# Fitting a minibinder to a bacterial dehydrogenase

Our starting design is a 64-residue minibinder, two helices joined by a loop, lying against bacterial 4-carboxy-2-hydroxymuconate-6-semialdehyde dehydrogenase. Nothing here has been made or tested; all structures and binding effects are predicted.

Target: MGKKICVIGGGRWGQNHIRTLFQIGNLAGIVETNQQRLEELLEPYPVKGFTELDDAIQQGFDGYILATPAETHYPVGKKLLEKGLNVLIEKPMALSSEHSRHLVELAGQTGARLMVGHLLLFHPAIKKIKEVIKSGKIGRLYYIYSTRLNLGTVRTEENVFWSFAPHDISILDYFIGRPATKIEAKGAKFLQDKIYDVTIAQFTYPGNVHAHIFVSWLHPFKEQRLVVVGSQGMVSFDDSSLDKNILYYNKHIDWVEGKPVKVEQPDEIIVYDKAMPLTEELKYFVNNLDQKIEFASGKTGHEVVKVLETVQELISKNE

Starting binder: MEEIEAKYQAKMDPLKEVRKKLVEKHKDDDDPDVNTILWEEMFEYASPVDAEFKRLVAEWKKNN

The predicted pose of the binder on its target:
Amino acid sequence: MGKKICVIGGGRWGQNHIRTLFQIGNLAGIVETNQQRLEELLEPYPVKGFTELDDAIQQGFDGYILATPAETHYPVGKKLLEKGLNVLIEKPMALSSEHSRHLVELAGQTGARLMVGHLLLFHPAIKKIKEVIKSGKIGRLYYIYSTRLNLGTVRTEENVFWSFAPHDISILDYFIGRPATKIEAKGAKFLQDKIYDVTIAQFTYPGNVHAHIFVSWLHPFKEQRLVVVGSQGMVSFDDSSLDKNILYYNKHIDWVEGKPVKVEQPDEIIVYDKAMPLTEELKYFVNNLDQKIEFASGKTGHEVVKVLETVQELISKNE
Amino acid sequence: MEEIEAKYQAKMDPLKEVRKKLVEKHKDDDDPDVNTILWEEMFEYASPVDAEFKRLVAEWKKNN
Repeated sequence: MGKKICVIGGGRWGQNHIRTLFQIGNLAGIVETNQQRLEELLEPYPVKGFTELDDAIQQGFDGYILATPAETHYPVGKKLLEKGLNVLIEKPMALSSEHSRHLVELAGQTGARLMVGHLLLFHPAIKKIKEVIKSGKIGRLYYIYSTRLNLGTVRTEENVFWSFAPHDISILDYFIGRPATKIEAKGAKFLQDKIYDVTIAQFTYPGNVHAHIFVSWLHPFKEQRLVVVGSQGMVSFDDSSLDKNILYYNKHIDWVEGKPVKVEQPDEIIVYDKAMPLTEELKYFVNNLDQKIEFASGKTGHEVVKVLETVQELISKNE
Repeated sequence: MEEIEAKYQAKMDPLKEVRKKLVEKHKDDDDPDVNTILWEEMFEYASPVDAEFKRLVAEWKKNN
């Protein structure tokens, strides 16, 4: 018997969850406060519809997807977790680390499964790059950087780092597996008095590992690039590219008689199994409702919110 | 190995037009995760090409 999942929120992103759960056979309910939108959704997805969250809670679904705006994540998540109901909360998990900590505590107290929608952790390219790092193919990890850049998607209620960086923070945590020992950040405001349009955050980790995240919604082209640099090789992946290739650069610097020497071999495409990230995320949620969720967990989501807050404080101090 | 990569690129090149149409379909979607949705919409078109490439690379590595 398949697990029965209810999606809370039928907006653009929520509709991706609805479609995907329907395709894998687990969609059982939709909560959408706009009656017309709910009726439109129930035509292609003939499941139980609700305009009130409390009615969906009374149905007792096996799990809930919370895909409403970020300000609802804490109050709605709290309501679900207090009742011991399993939930996947879309990123950001909450708008403060105090709230995200409380959600983790509630899940622990009630035994509810709590997962956070850090979708790119389920991207097969991201998983493959982790394997490449772990295999020793790049040698010792030196640094990682990522960019998430476009023109548009300007928000009036949150800065660019909160909007764009949650995925990049979660990827760094996944790759490195240890907390940063130092965080530095700078940002700039151009379009609005109080909203940062560009931010760079620099991270230092044990073992002299470094990273930075560069985000901007004021940039001439779209780029979602990840670069990993090691002592024996380097990897690049641009999620905005057509072919989604992972490129391995078989390059490094040796020291011969005190002089730096470039050592190069031909570049390589790293082959990886393609998969549909949202499908894999939702299968993971569905398949782990009866056990502890340790990947993309509430605890790791709380760590992401802590980094978001720390960077926000740092860019404010450096005004 | 260069021949295998060239064959892959030649089969991926026609899919650029499919992706352009899908990008245009989503041009007003400002959700930062839209790239993942585009990935999933492209999956059906790209996955046979990717599977063949993976097979050819495995065969090449076995023989070299």

The binder's first helix touches target Leu242, Asp243 and Ile269, while its loop reaches Arg12 and Thr153. Its second helix makes most of the contacts, running from target Trp13 and His167 along the stretch from Leu278 back to Ile269. This design is the current lead until a candidate improves on it.

## 1. Tyr8 to Asp

Q: Binder Tyr8, on the first helix, hydrogen-bonds to target Asn245 and rests against Ile269. Which direction does binding move with Tyr8 to Asp?

A: Downward, by prediction, and the candidate has no reliable placement. Aspartate is probably too short and polar to replace the ring.

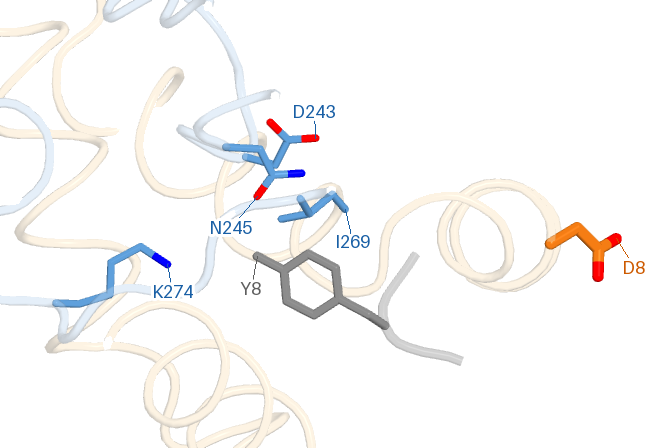
Tyr8 (gray) to Asp (orange), overlaid on the earlier pose, with target Asn245 and Ile269 in blue. Each close-up shows one of several predicted models, with close polar atoms joined by dashes; the description keeps to bonds found in a majority of the models.

## 2. Asp33 to Trp

Q: Binder Asp33, at the start of the second helix, touches target Trp13 and Leu119 and hydrogen-bonds to His167, but sits near the similarly charged Glu90. Your call on Asp33 to Trp: keep, cut, or indifferent?

A: Cut; predicted binding worsens, and the pose becomes uncertain. Tryptophan may be too bulky for this partly polar site.

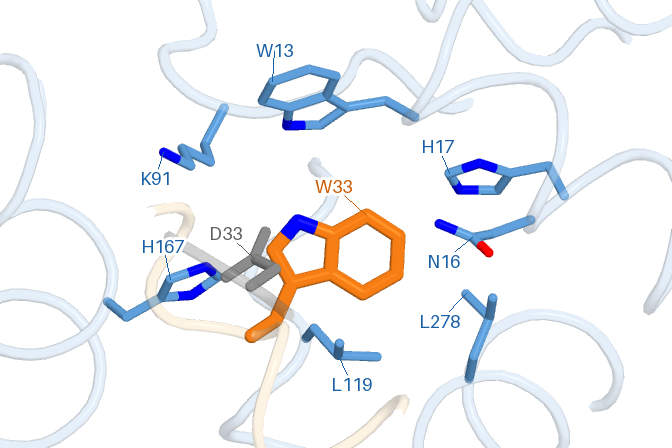
Asp33 to Trp among target Trp13, Lys91, Leu119 and His167.

## 3. Arg19 to Tyr and Phe43 to Arg

Q: Binder Arg19, on the first helix, touches target Leu242; binder Phe43, on the second, covers target Lys274 through Met276. Would Arg19 to Tyr with Phe43 to Arg hurt binding?

A: No, the pair is predicted to help, and this becomes the current lead. Tyr19 contacts target Ser241 and Leu242 and hydrogen-bonds to the Ser240 backbone, while Arg43 retains target Met276. The tyrosine's fit may contribute, but we cannot credit either mutation alone.

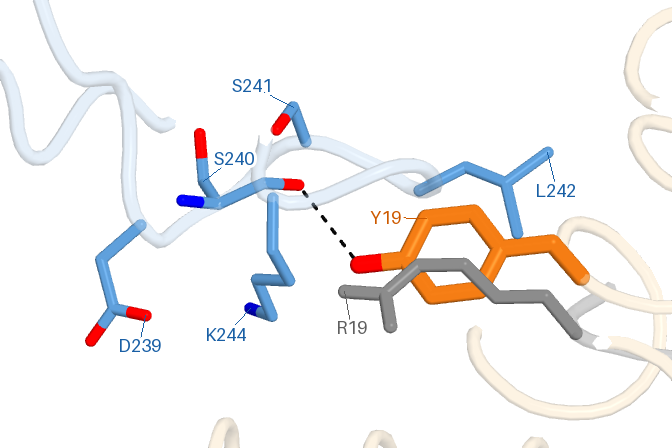
Arg19 to Tyr beside target Ser240, Ser241 and Leu242.

## 4. Gln9 to Arg and Trp39 to Asn

Q: Binder Gln9, on the first helix, grazes target Asp243. Binder Trp39, on the second, nestles among target His123, Pro124, Lys244, Lys274, Met276 and Pro277. Which way does binding move with Gln9 to Arg and Trp39 to Asn?

A: Downward in the model, with no dependable pose. Losing the broad tryptophan ring is a plausible cause, though the arginine could also matter.

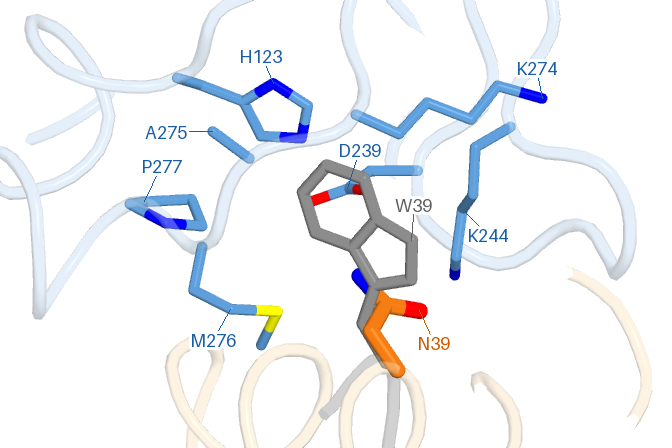
Trp39 to Asn among target His123, Lys244, Lys274 and Pro277.

## 5. Asp30 to Leu

Q: In the binder's loop, Asp30 touches target Thr153 and forms a salt bridge with Arg155. Keep, cut, or indifferent on Asp30 to Leu?

A: Cut; binding is expected to weaken. Leucine still touches target Thr153, but apparently gains too little to repay the lost salt bridge.

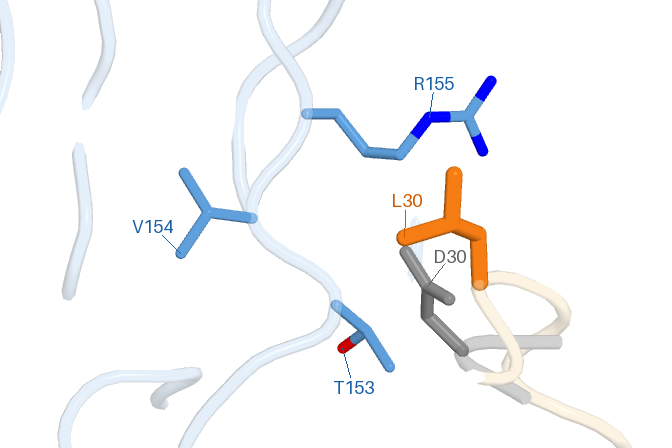
Asp30 to Leu beside target Thr153, Val154 and Arg155.

## 6. Glu44 to Phe

Q: Binder Glu44, on the second helix, has no consistent target partner. Would Glu44 to Phe hurt how the binder sticks?

A: No, modelled binding improves, and we carry it forward. Phe44 meets target Gln23 and Met276, and aromatic rings generally pair well with methionine. The pose also shifts, bringing binder Lys20 and Val23 against target Leu242, so the benefit may extend beyond the ring.

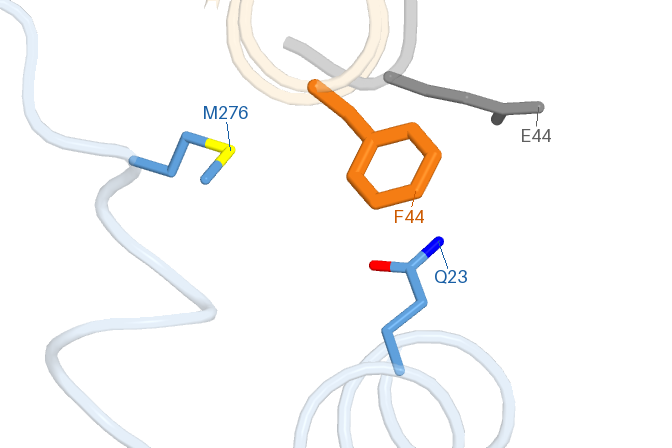
Glu44 to Phe near target Gln23 and Met276, with the old binder overlaid on the new pose.

## 7. Asp30 to Leu

Q: Binder Asp30 now touches target Asn150, Gly152, Thr153 and Phe164, hydrogen-bonds to the Thr153 backbone and still pairs with Arg155. Where does binding go with Asp30 to Leu?

A: Upward, the prediction says, and leucine joins the current lead. It adds contact with target Val154 and Trp217, while binder Asp28 forms a backbone-to-backbone hydrogen bond with target Thr153. The same mutation loses in candidate 5; presumably the shifted pose puts a hydrophobic patch within reach.

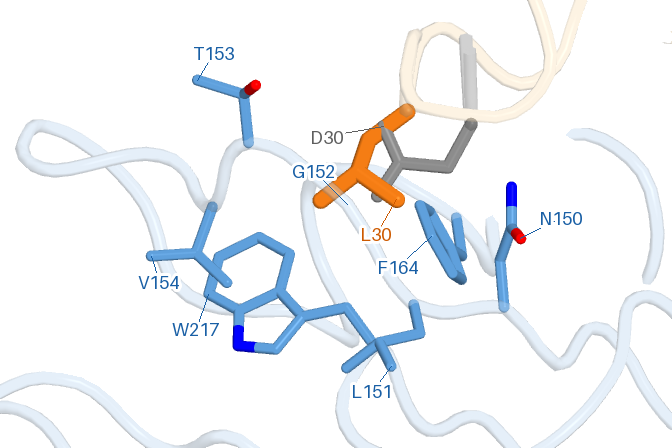
Asp30 to Leu among target Thr153, Val154, Phe164 and Trp217.

## 8. Trp39 to Asp

Q: Binder Trp39 lies against target His123, Pro124, Lys244, Lys274 and Pro277. What is your call on Trp39 to Asp?

A: Cut; predicted binding is far worse. Aspartate forms a salt bridge with target Lys244 but gives up the ring's other partners. Taken with candidate 4, this suggests that a small polar side chain cannot replace that broad surface.

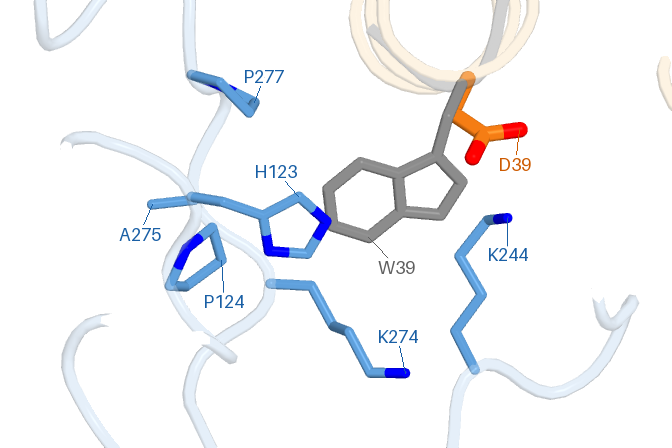
Trp39 to Asp among target His123, Pro124, Lys244 and Pro277.

## 9. Asp28 to Leu and Asn35 to Trp

Q: Binder Asp28, in the loop, bonds through its backbone to target Thr153. Binder Asn35, on the second helix, hydrogen-bonds to target Lys222. Which direction does binding take with Asp28 to Leu and Asn35 to Trp?

A: Sharply downward, by prediction, leaving no trustworthy pose. Tryptophan may crowd a polar site, or leucine may disturb the loop; we cannot separate them.

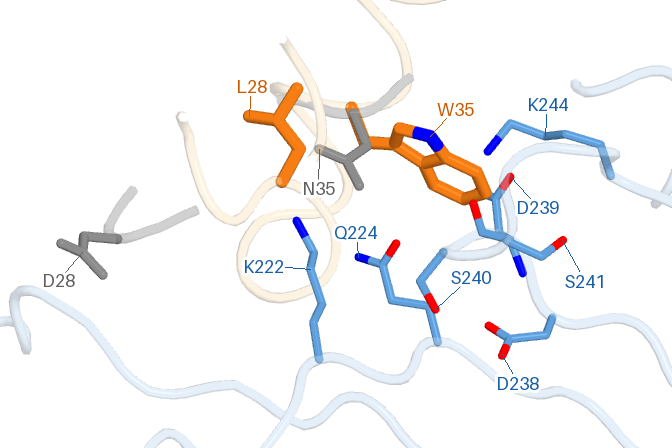
Asn35 to Trp and Asp28 to Leu, overlaid on the earlier pose, with target Lys222, Gln224 and Asp239.

## 10. Glu40 to Arg

Q: Binder Glu40, on the second helix, lies along target Met276 through Leu278, hydrogen-bonding to the backbones of Leu278 and Thr279 and the Thr279 side chain. Would Glu40 to Arg hurt?

A: Yes, it is predicted to hurt badly, and no convincing pose emerges. Glutamate appears to cap the start of a target helix by accepting hydrogen bonds, which arginine's side chain cannot do.

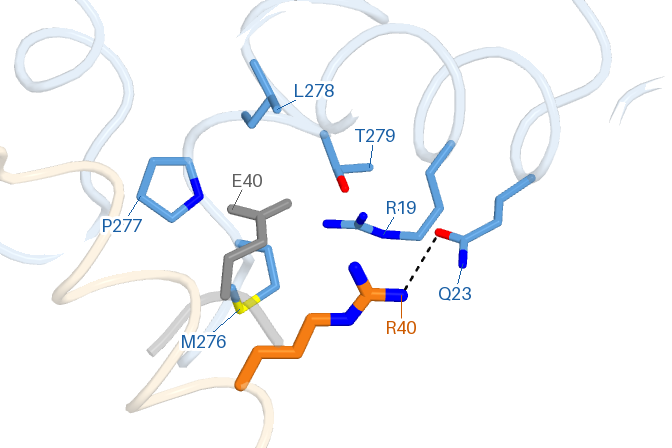
Glu40 to Arg near target Arg19, Leu278 and Thr279.

## 11. Glu40 to Ala

Q: The current lead retains Glu40 and its bonds to target Leu278 and Thr279. Keep, cut, or indifferent on Glu40 to Ala?

A: Cut; computed binding is again far worse, with the placement unresolved. Since tiny alanine also loses, missing hydrogen bonds explain both results better than crowding does.

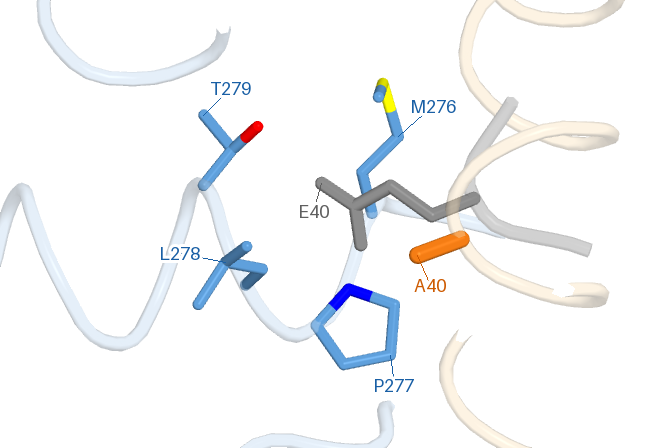
Glu40 to Ala beside target Met276 through Thr279.

## 12. Lys27 to Tyr and Asp29 to Gln

Q: In the loop, binder Lys27 brushes target Asn150 and Leu151, and binder Asp29 forms a salt bridge with target Arg12. Which way does binding move with Lys27 to Tyr and Asp29 to Gln?

A: Downward, as modelled. Tyr27 hydrogen-bonds to target Lys222, but Gln29 finds no lasting partner, and binder Leu30 loses target Asn150 and Gly152. The lost charge pair and rearranged loop contacts may share the blame.

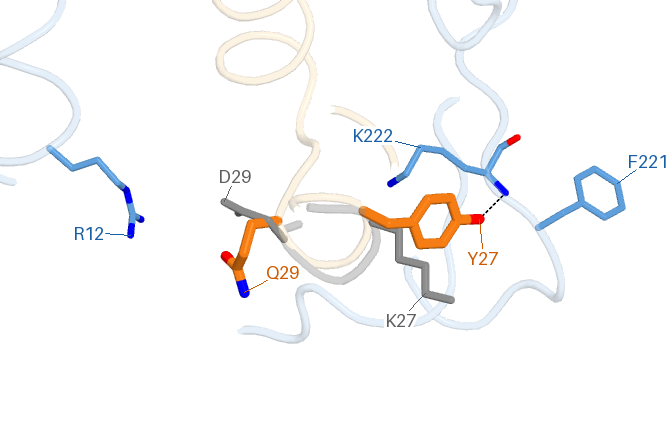
Lys27 to Tyr and Asp29 to Gln with target Arg12, Phe221 and Lys222.

## 13. Leu30 to Trp

Q: Binder Leu30 fits against target Phe164, Trp217 and the loop around Gly152. Would Leu30 to Trp hurt binding?

A: Yes, it is expected to. Tryptophan touches only target Thr153 and Arg155, and binder Asp28 loses its backbone bond. The ring is probably too large for leucine's niche.

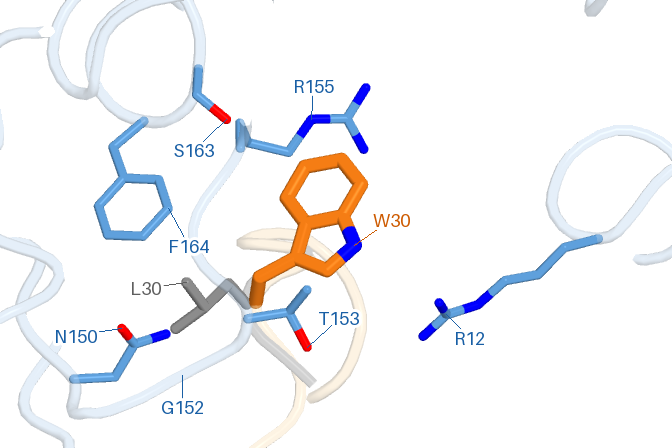
Leu30 to Trp near target Thr153, Arg155 and Phe164.

## 14. Ser47 to Asn

Q: Binder Ser47, on the second helix, makes no regular contact with the target. Your call on Ser47 to Asn?

A: Keep; predicted binding improves, making this the current lead. Asn47 hydrogen-bonds to the backbone of target Lys274 as binder Arg43 gives up that role, and binder Lys54 gains a salt bridge with target Asp273. Asparagine's longer reach likely helps secure this end of the helix.

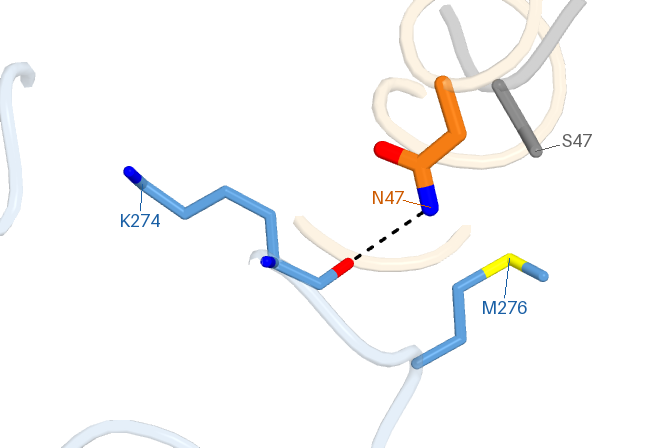
Ser47 to Asn beside target Lys274 and Met276.

## 15. Asp33 to Leu and Glu40 to His

Q: Binder Asp33 now forms a salt bridge with target Lys91 and hydrogen-bonds to His167; binder Glu40 holds target Leu278 and Thr279. Where does binding go with Asp33 to Leu and Glu40 to His?

A: Downward, by prediction. Leu33 adds contact with target Leu120 but loses both polar links. His40 keeps the backbone bond to target Leu278 but loses the bonds to Thr279. Either missing carboxylate could be responsible.

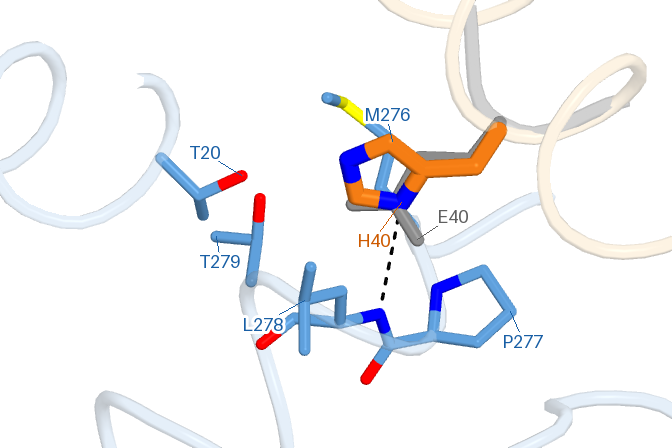
Glu40 to His beside target Pro277, Leu278 and Thr279.

## What this target wants

The best design carries Arg19 to Tyr, Asp30 to Leu, Phe43 to Arg, Glu44 to Phe and Ser47 to Asn, and is predicted to bind far better than the start.

Final binder: MEEIEAKYQAKMDPLKEVYKKLVEKHKDDLDPDVNTILWEEMRFYANPVDAEFKRLVAEWKKNN

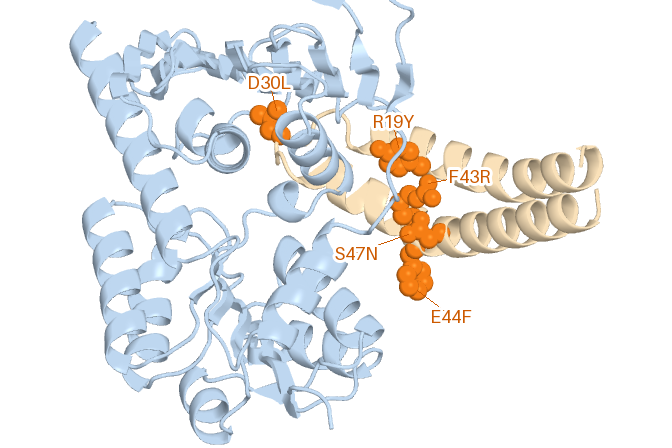
The final complex, with the target pale blue, the binder pale orange and the mutated side chains as orange spheres.

The predictions favor two anchors on the binder's second helix: a broad aromatic at 39, against target His123, Pro124 and Pro277, and glutamate at 40, bonded to target Leu278 and Thr279. They also favor phenylalanine at 44 beside target Met276, and asparagine at 47 reaching the target's backbone. Binder Tyr19 and Arg43 are supported only as a pair.

In the binder's loop, they favor medium-sized, hydrophobic leucine at 30, but only in the pose that comes with Phe44. A rejected mutation can therefore deserve another look after the binder moves.

The predictions argue against small polar residues at binder position 39, removing the carboxylate at 40, tryptophan at 30 or 33, and, in the starting pose, aspartate at 8. More tentatively, since the evidence comes largely from paired mutations, they favor keeping binder Asp29, Asp33 and Asn35 as polar partners for target Arg12, Lys91 and Lys222.